The target, a hybrid cluster protein-associated redox disulfide domain-containing protein from Oscillospiraceae (possibly one domain of it): MEQVTKDTITKDTIIADILDIAPDSAPLFFSIGMHCLGCAMASGETLGEACEVHGVDFEEFMEQLQQYIKQ

The starting design, a 93-residue minibinder: RNNDLNEEDVEEAVELVQTVIREAKKYIRDEVDKKKGKKKGKKGKDDDGDLKKKLKKDVKRPVKPILKILVVRRYGNPDLVDIALDRAGFDDW

Here is the predicted structure of the unmutated complex.
Amino acid sequence: MEQVTKDTITKDTIIADILDIAPDSAPLFFSIGMHCLGCAMASGETLGEACEVHGVDFEEFMEQLQQYIKQ
Amino acid sequence: RNNDLNEEDVEEAVELVQTVIREAKKYIRDEVDKKKGKKKGKKGKDDDGDLKKKLKKDVKRPVKPILKILVVRRYGNPDLVDIALDRAGFDDW
């Protein structure tokens, strides 16, 4: 069994798994325009897919996300 | 028969919801403050009550399905979602 951590998050990581370990990161996803984040989570959307759809730089987003996960 | 709830799971789900609500409220406040800074040329009274309501709605709307998915994934009990939302004060938010 592997947990999602800073070192295991990639473009292929499912958004629902990220929010499972860092639910307080949800506002970060709101900030990039994901007003239907629940739909993305239900469909199994990956982090890379979300960044691409919303025109967000994956590396910048990952850096911000890492701050939520360190807790 | 069915619908017996694990109290430990309920407490944990309530804490999860409270955490997300708290962070969402902070996000809304920060966003309102940023937009107020842009509008500071107007002498205010009720300067952006409509903005706050709109932003809150746009944030609160996706939060509910997010919490539903997270609670079901963690605890496997969809009945827990409404209970946790109610006890954490999601409706009062």

The site is mostly helical. The binder's first helix lays Leu16 and Val20 against target Pro23, Glu23 beside target Asp24, and Tyr27 over target Pro27 and Ser31. Along its second helix, Val59, Pro62 and Val63 gather around target Phe30, while Ile66, Ile69 and Leu70 meet target Met41. Arg73 and Arg74 form salt bridges with target Asp17 and Asp20, respectively.

All structures and mutation effects here come from computed predictions, not measurements. Each mutant is made from the parent, the best design so far, and its mutations are dropped unless it improves on that parent. Residues belong to the binder unless marked as the target's.

Problem: What consequence do Val20 to Met and Ile69 to Asp have for binding?

Solution: Predicted binding becomes weaker. In the parent, Val20 touches target Pro23 and Ile69 covers target Gly38 and Met41. The mutant cannot be placed reliably. Burying a carboxylate on that nonpolar patch is probably costly, though the longer methionine may contribute.

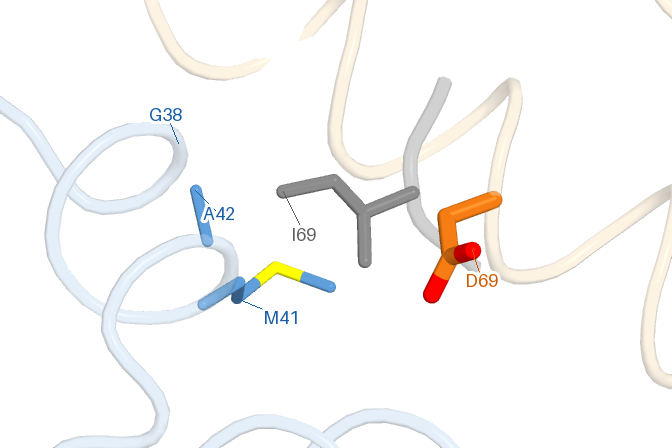
Ile69 to Asp, with the old side chain in gray, the new one in orange, and target Gly38, Met41 and Ala42 in blue. The close-ups each come from a single predicted structure, whose polar contacts are dashed; the description keeps to bonds found in a majority of the models.

Problem: Does the Ile69 to Arg mutant gain or lose affinity compared with the parent?

Solution: It loses predicted affinity. Its bound arrangement is also uncertain. With either charge at position 69 appearing in a poorer mutant, the surface at target Gly38 and Met41 seems to prefer a hydrophobic partner.

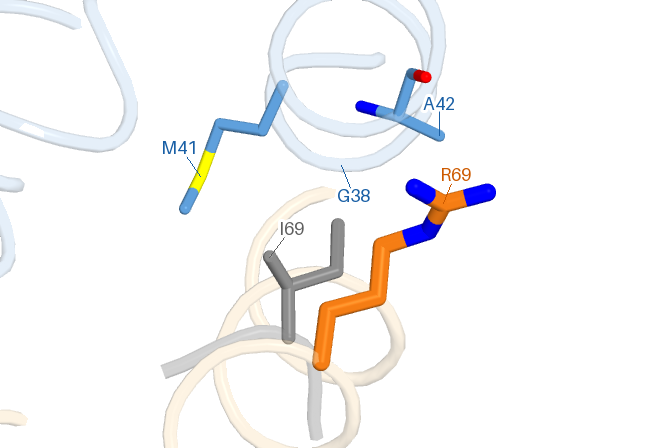
Ile69 to Arg, overlaid on the parent's pose, near target Gly38, Met41 and Ala42.

Problem: If Pro65 is changed to His, would you expect a stronger or weaker binder?

Solution: Much stronger, by prediction, and this mutant becomes the parent. Pro65 has no consistent contact with the target, whereas His65 rests against target Gly38. Elsewhere, Glu23 reaches target Pro27, Ile66 leaves target Phe30, and the salt bridge to target Asp20 passes from Arg74 to Arg73. Proline lacks the backbone NH needed for helical hydrogen bonding, so the gain may reflect a more regular second helix as well as the added contact.

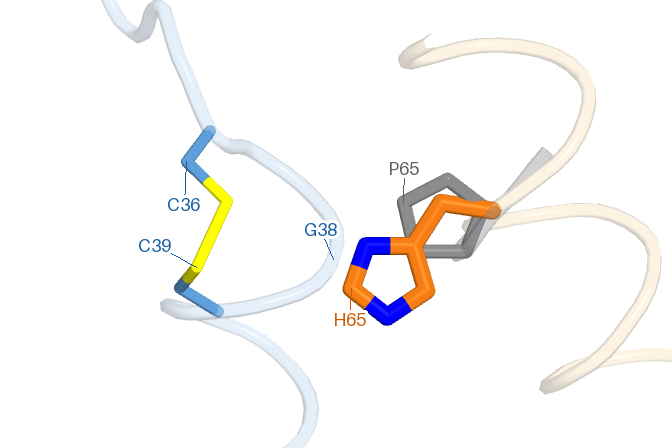
Pro65 to His beside target Cys36, Gly38 and Cys39.

Problem: What happens to binding with Glu23 to Met, Tyr27 to Phe and Arg73 to Lys?

Solution: Modelled binding becomes much weaker, and no dependable complex emerges. The parent's Arg73 bridges target Asp17 and Asp20, which lysine may do less well than a broad guanidinium group. However, the mutant also gives up the tyrosine hydroxyl and the charge beside target Asp24, so the cause is unresolved.

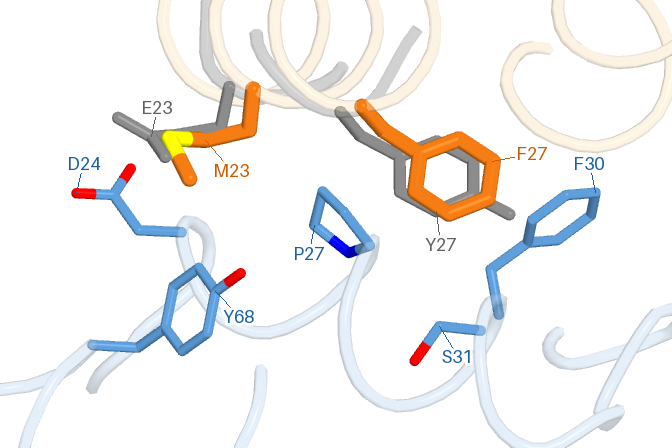
Glu23 to Met and Tyr27 to Phe near target Asp24, Pro27, Phe30 and Ser31.

Problem: Is affinity gained or lost with Ala24 to Val, Arg73 to His and Arg74 to Asn?

Solution: A large loss is predicted, with the binder's placement left in doubt. Ala24 only grazes target Pro27 in the parent, while the arginines engage target Asp17 and Asp20. Shorter, largely neutral replacements plausibly serve that acidic patch poorly.

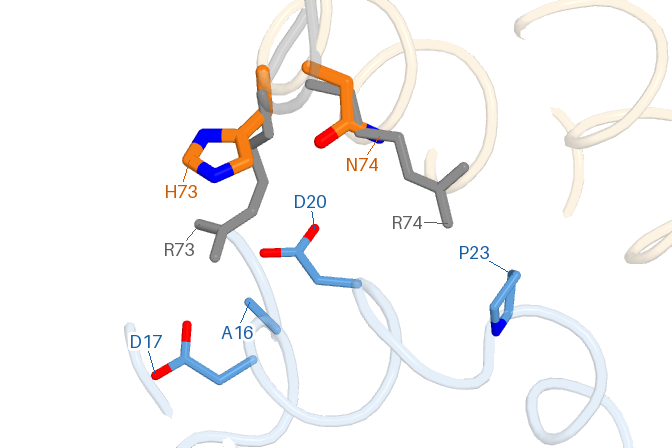
Arg73 to His and Arg74 to Asn, overlaid on the parent's pose, near target Ala16, Asp17 and Asp20.

Problem: Would Tyr27 to Trp with Pro62 to Met make a stronger or weaker binder?

Solution: Stronger, as computed, and both mutations carry forward. Trp27 keeps tyrosine's contacts with target Pro27 and Phe30 and makes a hydrogen bond to target Ser31. Met62 touches target His35 as well as target Phe30, and His65 now reaches target Cys39. The larger ring and the removal of another helical proline may both help, but their effects cannot be separated.

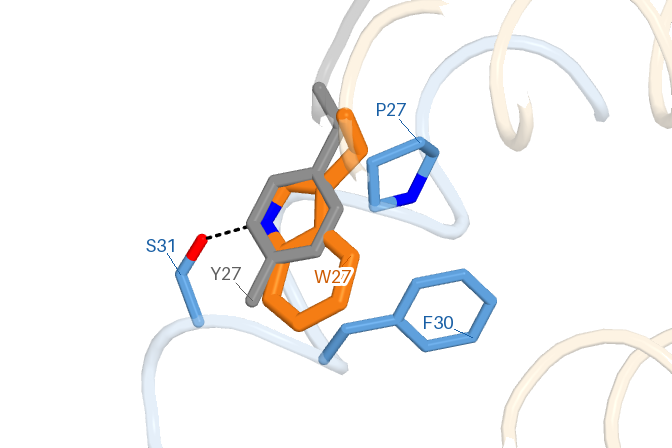
Tyr27 to Trp beside target Pro27, Phe30 and Ser31.

Problem: How do Ile66 to Thr, Ile69 to Val and Arg74 to Asn affect binding?

Solution: Binding is predicted to weaken greatly. Val69 retains isoleucine's partners and Asn74 hydrogen-bonds to target Asp20, but Thr66 keeps target Leu37 while losing target Met41. The bond from Trp27 to target Ser31 also disappears. Smaller side chains may leave the hydrophobic centre underfilled.

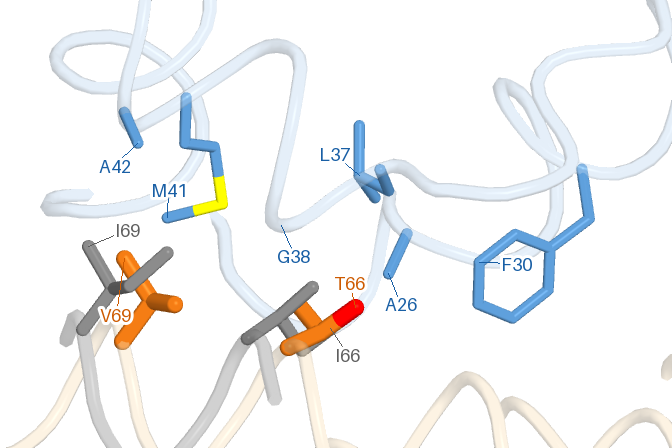
Ile66 to Thr and Ile69 to Val near target Leu37, Gly38 and Met41.

Problem: Does a mutant with Glu23 to Gln, Val63 to Lys and Arg74 to Val gain or lose affinity?

Solution: It loses much of its predicted affinity, and its contacts cannot be read with confidence. Valine's side chain cannot reproduce the hydrogen bond from Arg74 to the backbone of target Asp20, and lysine would bring a charge near target Phe30. Either could matter, as could the glutamine.

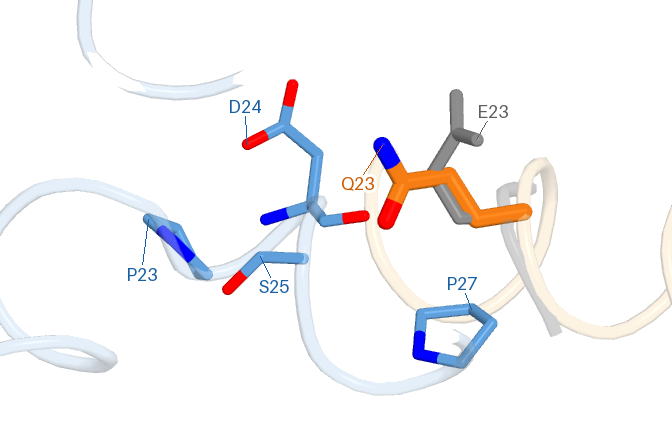
Glu23 to Gln, overlaid on the parent's pose, near target Pro23, Asp24 and Pro27.

Problem: If Leu70 is changed to Val, would you call the result a stronger or weaker binder?

Solution: Much weaker, according to the prediction. Leu70 nestles against target Leu19, Asp20 and Met41, which the shorter valine scarcely reaches. Farther away, Trp27 loses its bond to target Ser31 and His65 leaves target Cys39. This lone mutation suggests that leucine's reach helps seat the whole interface.

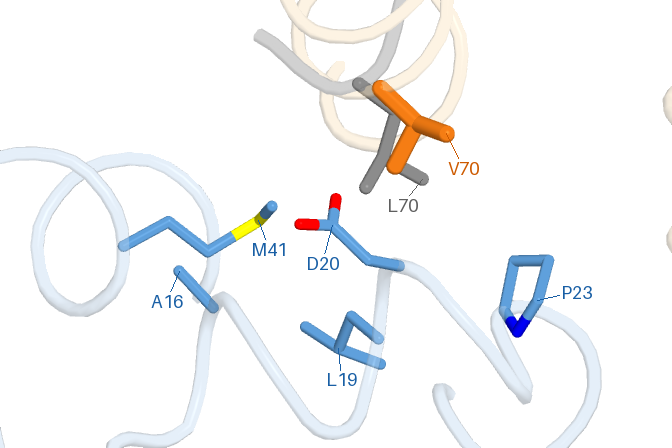
Leu70 to Val beside target Leu19, Asp20 and Met41.

Problem: What consequence do Glu23 to Ala, Met62 to Trp and Lys68 to Arg have for binding?

Solution: Predicted binding becomes stronger, and all three mutations enter the parent. Ala23 still touches target Asp24 and Pro27, Trp62 still meets target Phe30 and His35, and position 68 remains without a lasting contact. Val63 regains target Phe30. A broader aromatic surface and less negative charge near target Asp24 may help, but such similar contacts do not settle the reason.

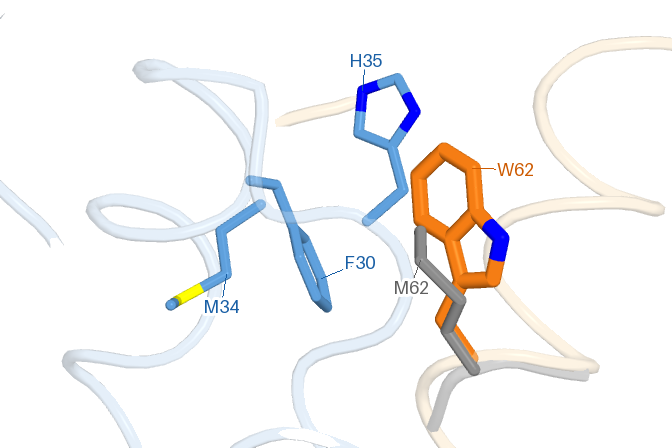
Met62 to Trp beside target Phe30, Met34 and His35.

Problem: Do Ile66 to Val and Arg74 to Tyr raise or lower affinity?

Solution: They lower computed affinity sharply. Tyr74 hydrogen-bonds to the backbone of target Leu19 and Asp20, but lacks arginine's charge. Val66 loses target Met41, as threonine does, and Trp27 again loses its bond to target Ser31. The pattern hints that position 66 needs isoleucine's bulk, although both mutants also replace Arg74.

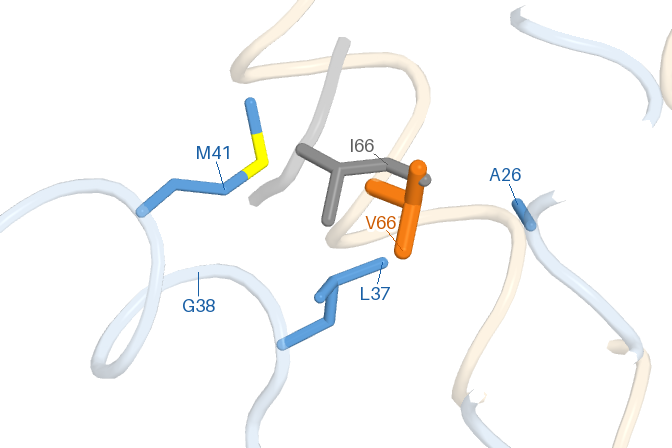
Ile66 to Val near target Ala26, Leu37 and Met41.

Problem: Would you expect a stronger or weaker binder from Val20 to Phe and Ala23 to Val?

Solution: A much weaker one is predicted. Phe20 keeps target Pro23 and adds target Ala26, while Val23 keeps target Pro27 but leaves target Asp24. On the second helix, Trp62 and Val63 both part from target Phe30. Extra bulk on the first helix may shift how the second sits, outweighing the new contacts.

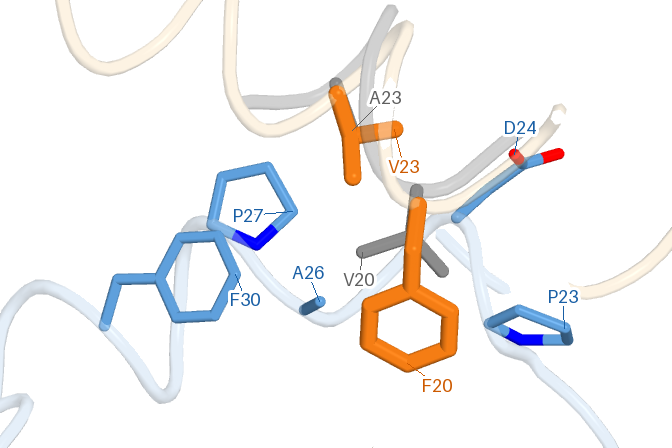
Val20 to Phe and Ala23 to Val near target Pro23, Asp24, Ala26 and Pro27.

Problem: What do Ala24 to Ile, Ile69 to Asn and Arg74 to Tyr do to binding?

Solution: Modelled binding becomes far weaker, with no trustworthy picture of the complex. Asparagine would offer a polar group to target Gly38 and Met41, echoing the charged replacements of Ile69. Removing arginine beside target Asp20 and enlarging Ala24 may add to the cost.

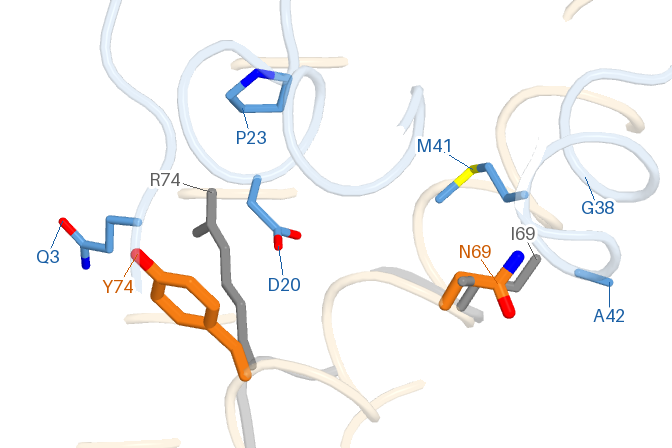
Ile69 to Asn and Arg74 to Tyr near target Asp20, Gly38 and Met41.

Problem: Does the mutant combining Ala23 to Trp, Trp62 to Tyr and Arg73 to Phe gain or lose affinity?

Solution: It loses heavily in predicted affinity, and where it sits is unclear. Phenylalanine cannot form Arg73's salt bridges to target Asp17 and Asp20. Tryptophan may also crowd target Asp24 and Pro27, while tyrosine offers target Phe30 a smaller ring.

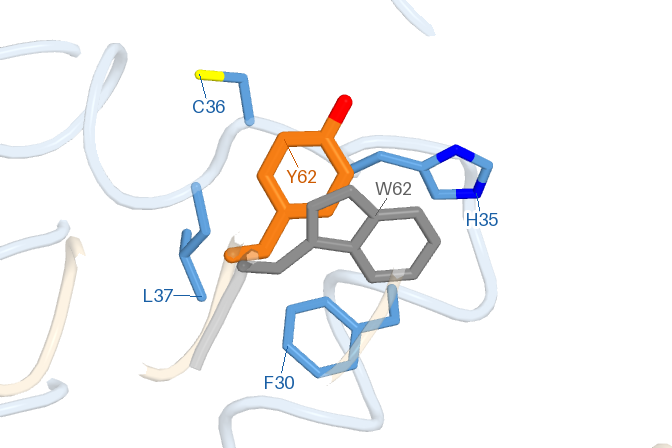
Trp62 to Tyr, overlaid on the parent's pose, near target Phe30, His35 and Leu37.

Problem: With Ala23 to Trp, His65 to Leu and Arg73 to Leu, is the binder stronger or weaker?

Solution: Far weaker in the prediction, again without a reliable placement. Keeping Trp62 does not rescue a bulky position 23 combined with an uncharged position 73. Replacing His65, which lies against target Gly38 and Cys39, is a further possible cause.

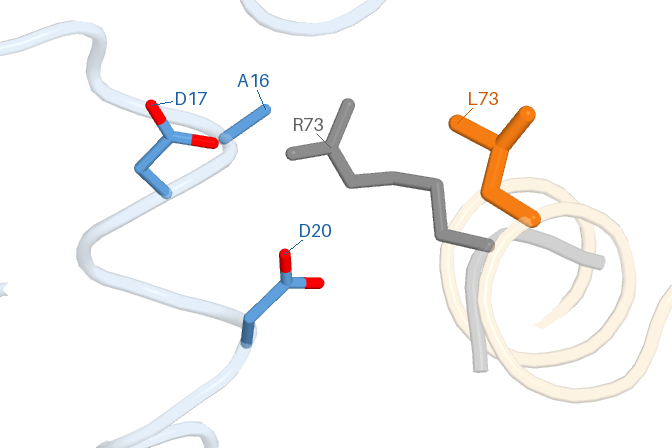
Arg73 to Leu, overlaid on the parent's pose, near target Ala16, Asp17 and Asp20.

Problem: How does binding respond to Trp62 to Met and Ile66 to Met?

Solution: It is expected to become much weaker. Met62 retains target Phe30 and His35, and Met66 adds target Leu19, Pro23 and Ala26 to isoleucine's partners, so the contacts do not explain the loss. Flexible methionines may fit less snugly than the side chains they replace.

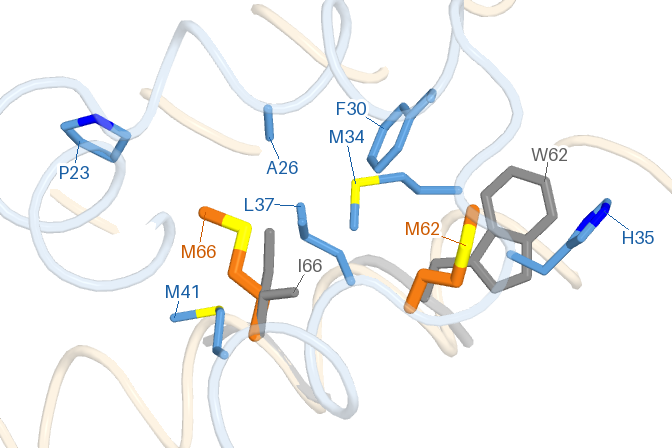
Trp62 to Met and Ile66 to Met near target Phe30, His35, Leu37 and Met41.

Problem: Is affinity gained or lost with Trp62 to Phe, Val63 to Ile and Leu70 to Phe?

Solution: Predicted affinity falls steeply, so the parent stands. Phe62 adds target Ala26, Phe29 and Leu37, and Phe70 keeps leucine's partners. However, Ile63 leaves target Phe30, His65 leaves target Gly38, and Trp27 no longer hydrogen-bonds to target Ser31. The new shapes may fit locally at the expense of the wider interface.

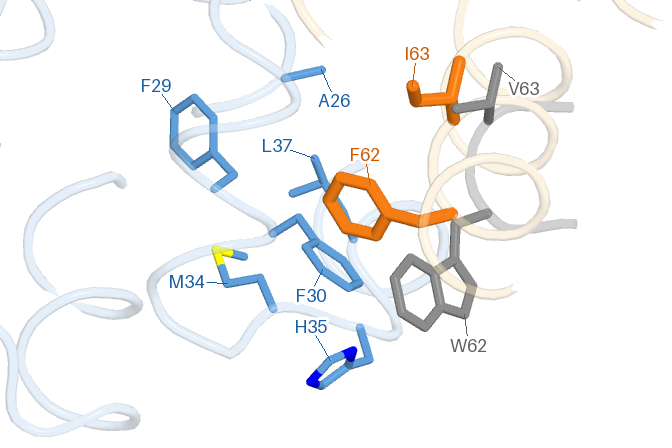
Trp62 to Phe and Val63 to Ile near target Phe29, Phe30, His35 and Leu37.

The best design carries Glu23 to Ala, Tyr27 to Trp, Pro62 to Trp, Pro65 to His and Lys68 to Arg, and is predicted to bind far more strongly than the start: RNNDLNEEDVEEAVELVQTVIRAAKKWIRDEVDKKKGKKKGKKGKDDDGDLKKKLKKDVKRWVKHILRILVVRRYGNPDLVDIALDRAGFDDW

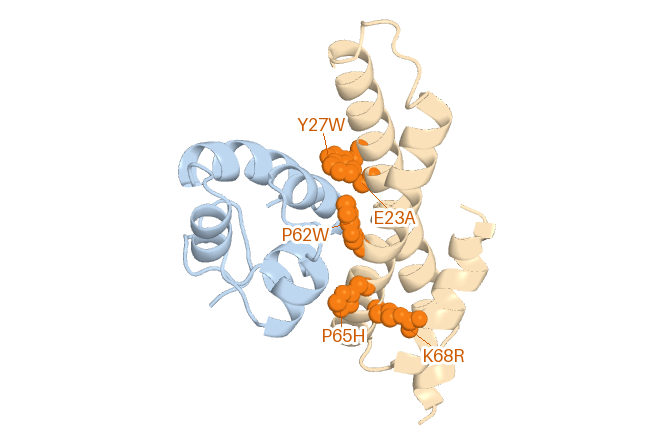
The final complex, with the target in pale blue, the binder in pale orange, and side chains that differ from the start as orange spheres.

The predictions favor a closely fitted aliphatic centre, with Ile66, Ile69 and Leu70 around target Met41. Beside it they favor histidine over proline at position 65, facing target Gly38 and Cys39, the only gain traced to a single mutation. Around target Phe30, the preferred combination is Val63 with large aromatics at positions 27 and 62, where Trp27 also hydrogen-bonds to target Ser31. Leu16 and the compact Val20 cover target Pro23, and the small, neutral Ala23 sits beside target Asp24. At the acidic end, the favored design keeps long, basic side chains: Arg73 pairs with target Asp17 and Asp20, and Arg74 bonds to the latter's backbone.

The predictions argue most directly against shortening Leu70 or putting arginine at position 69. Combined mutations also caution against other polar residues at 69, replacing Ile66 or either interface arginine, and adding bulk at positions 20 and 23. Touching more of this target does not by itself improve predicted binding.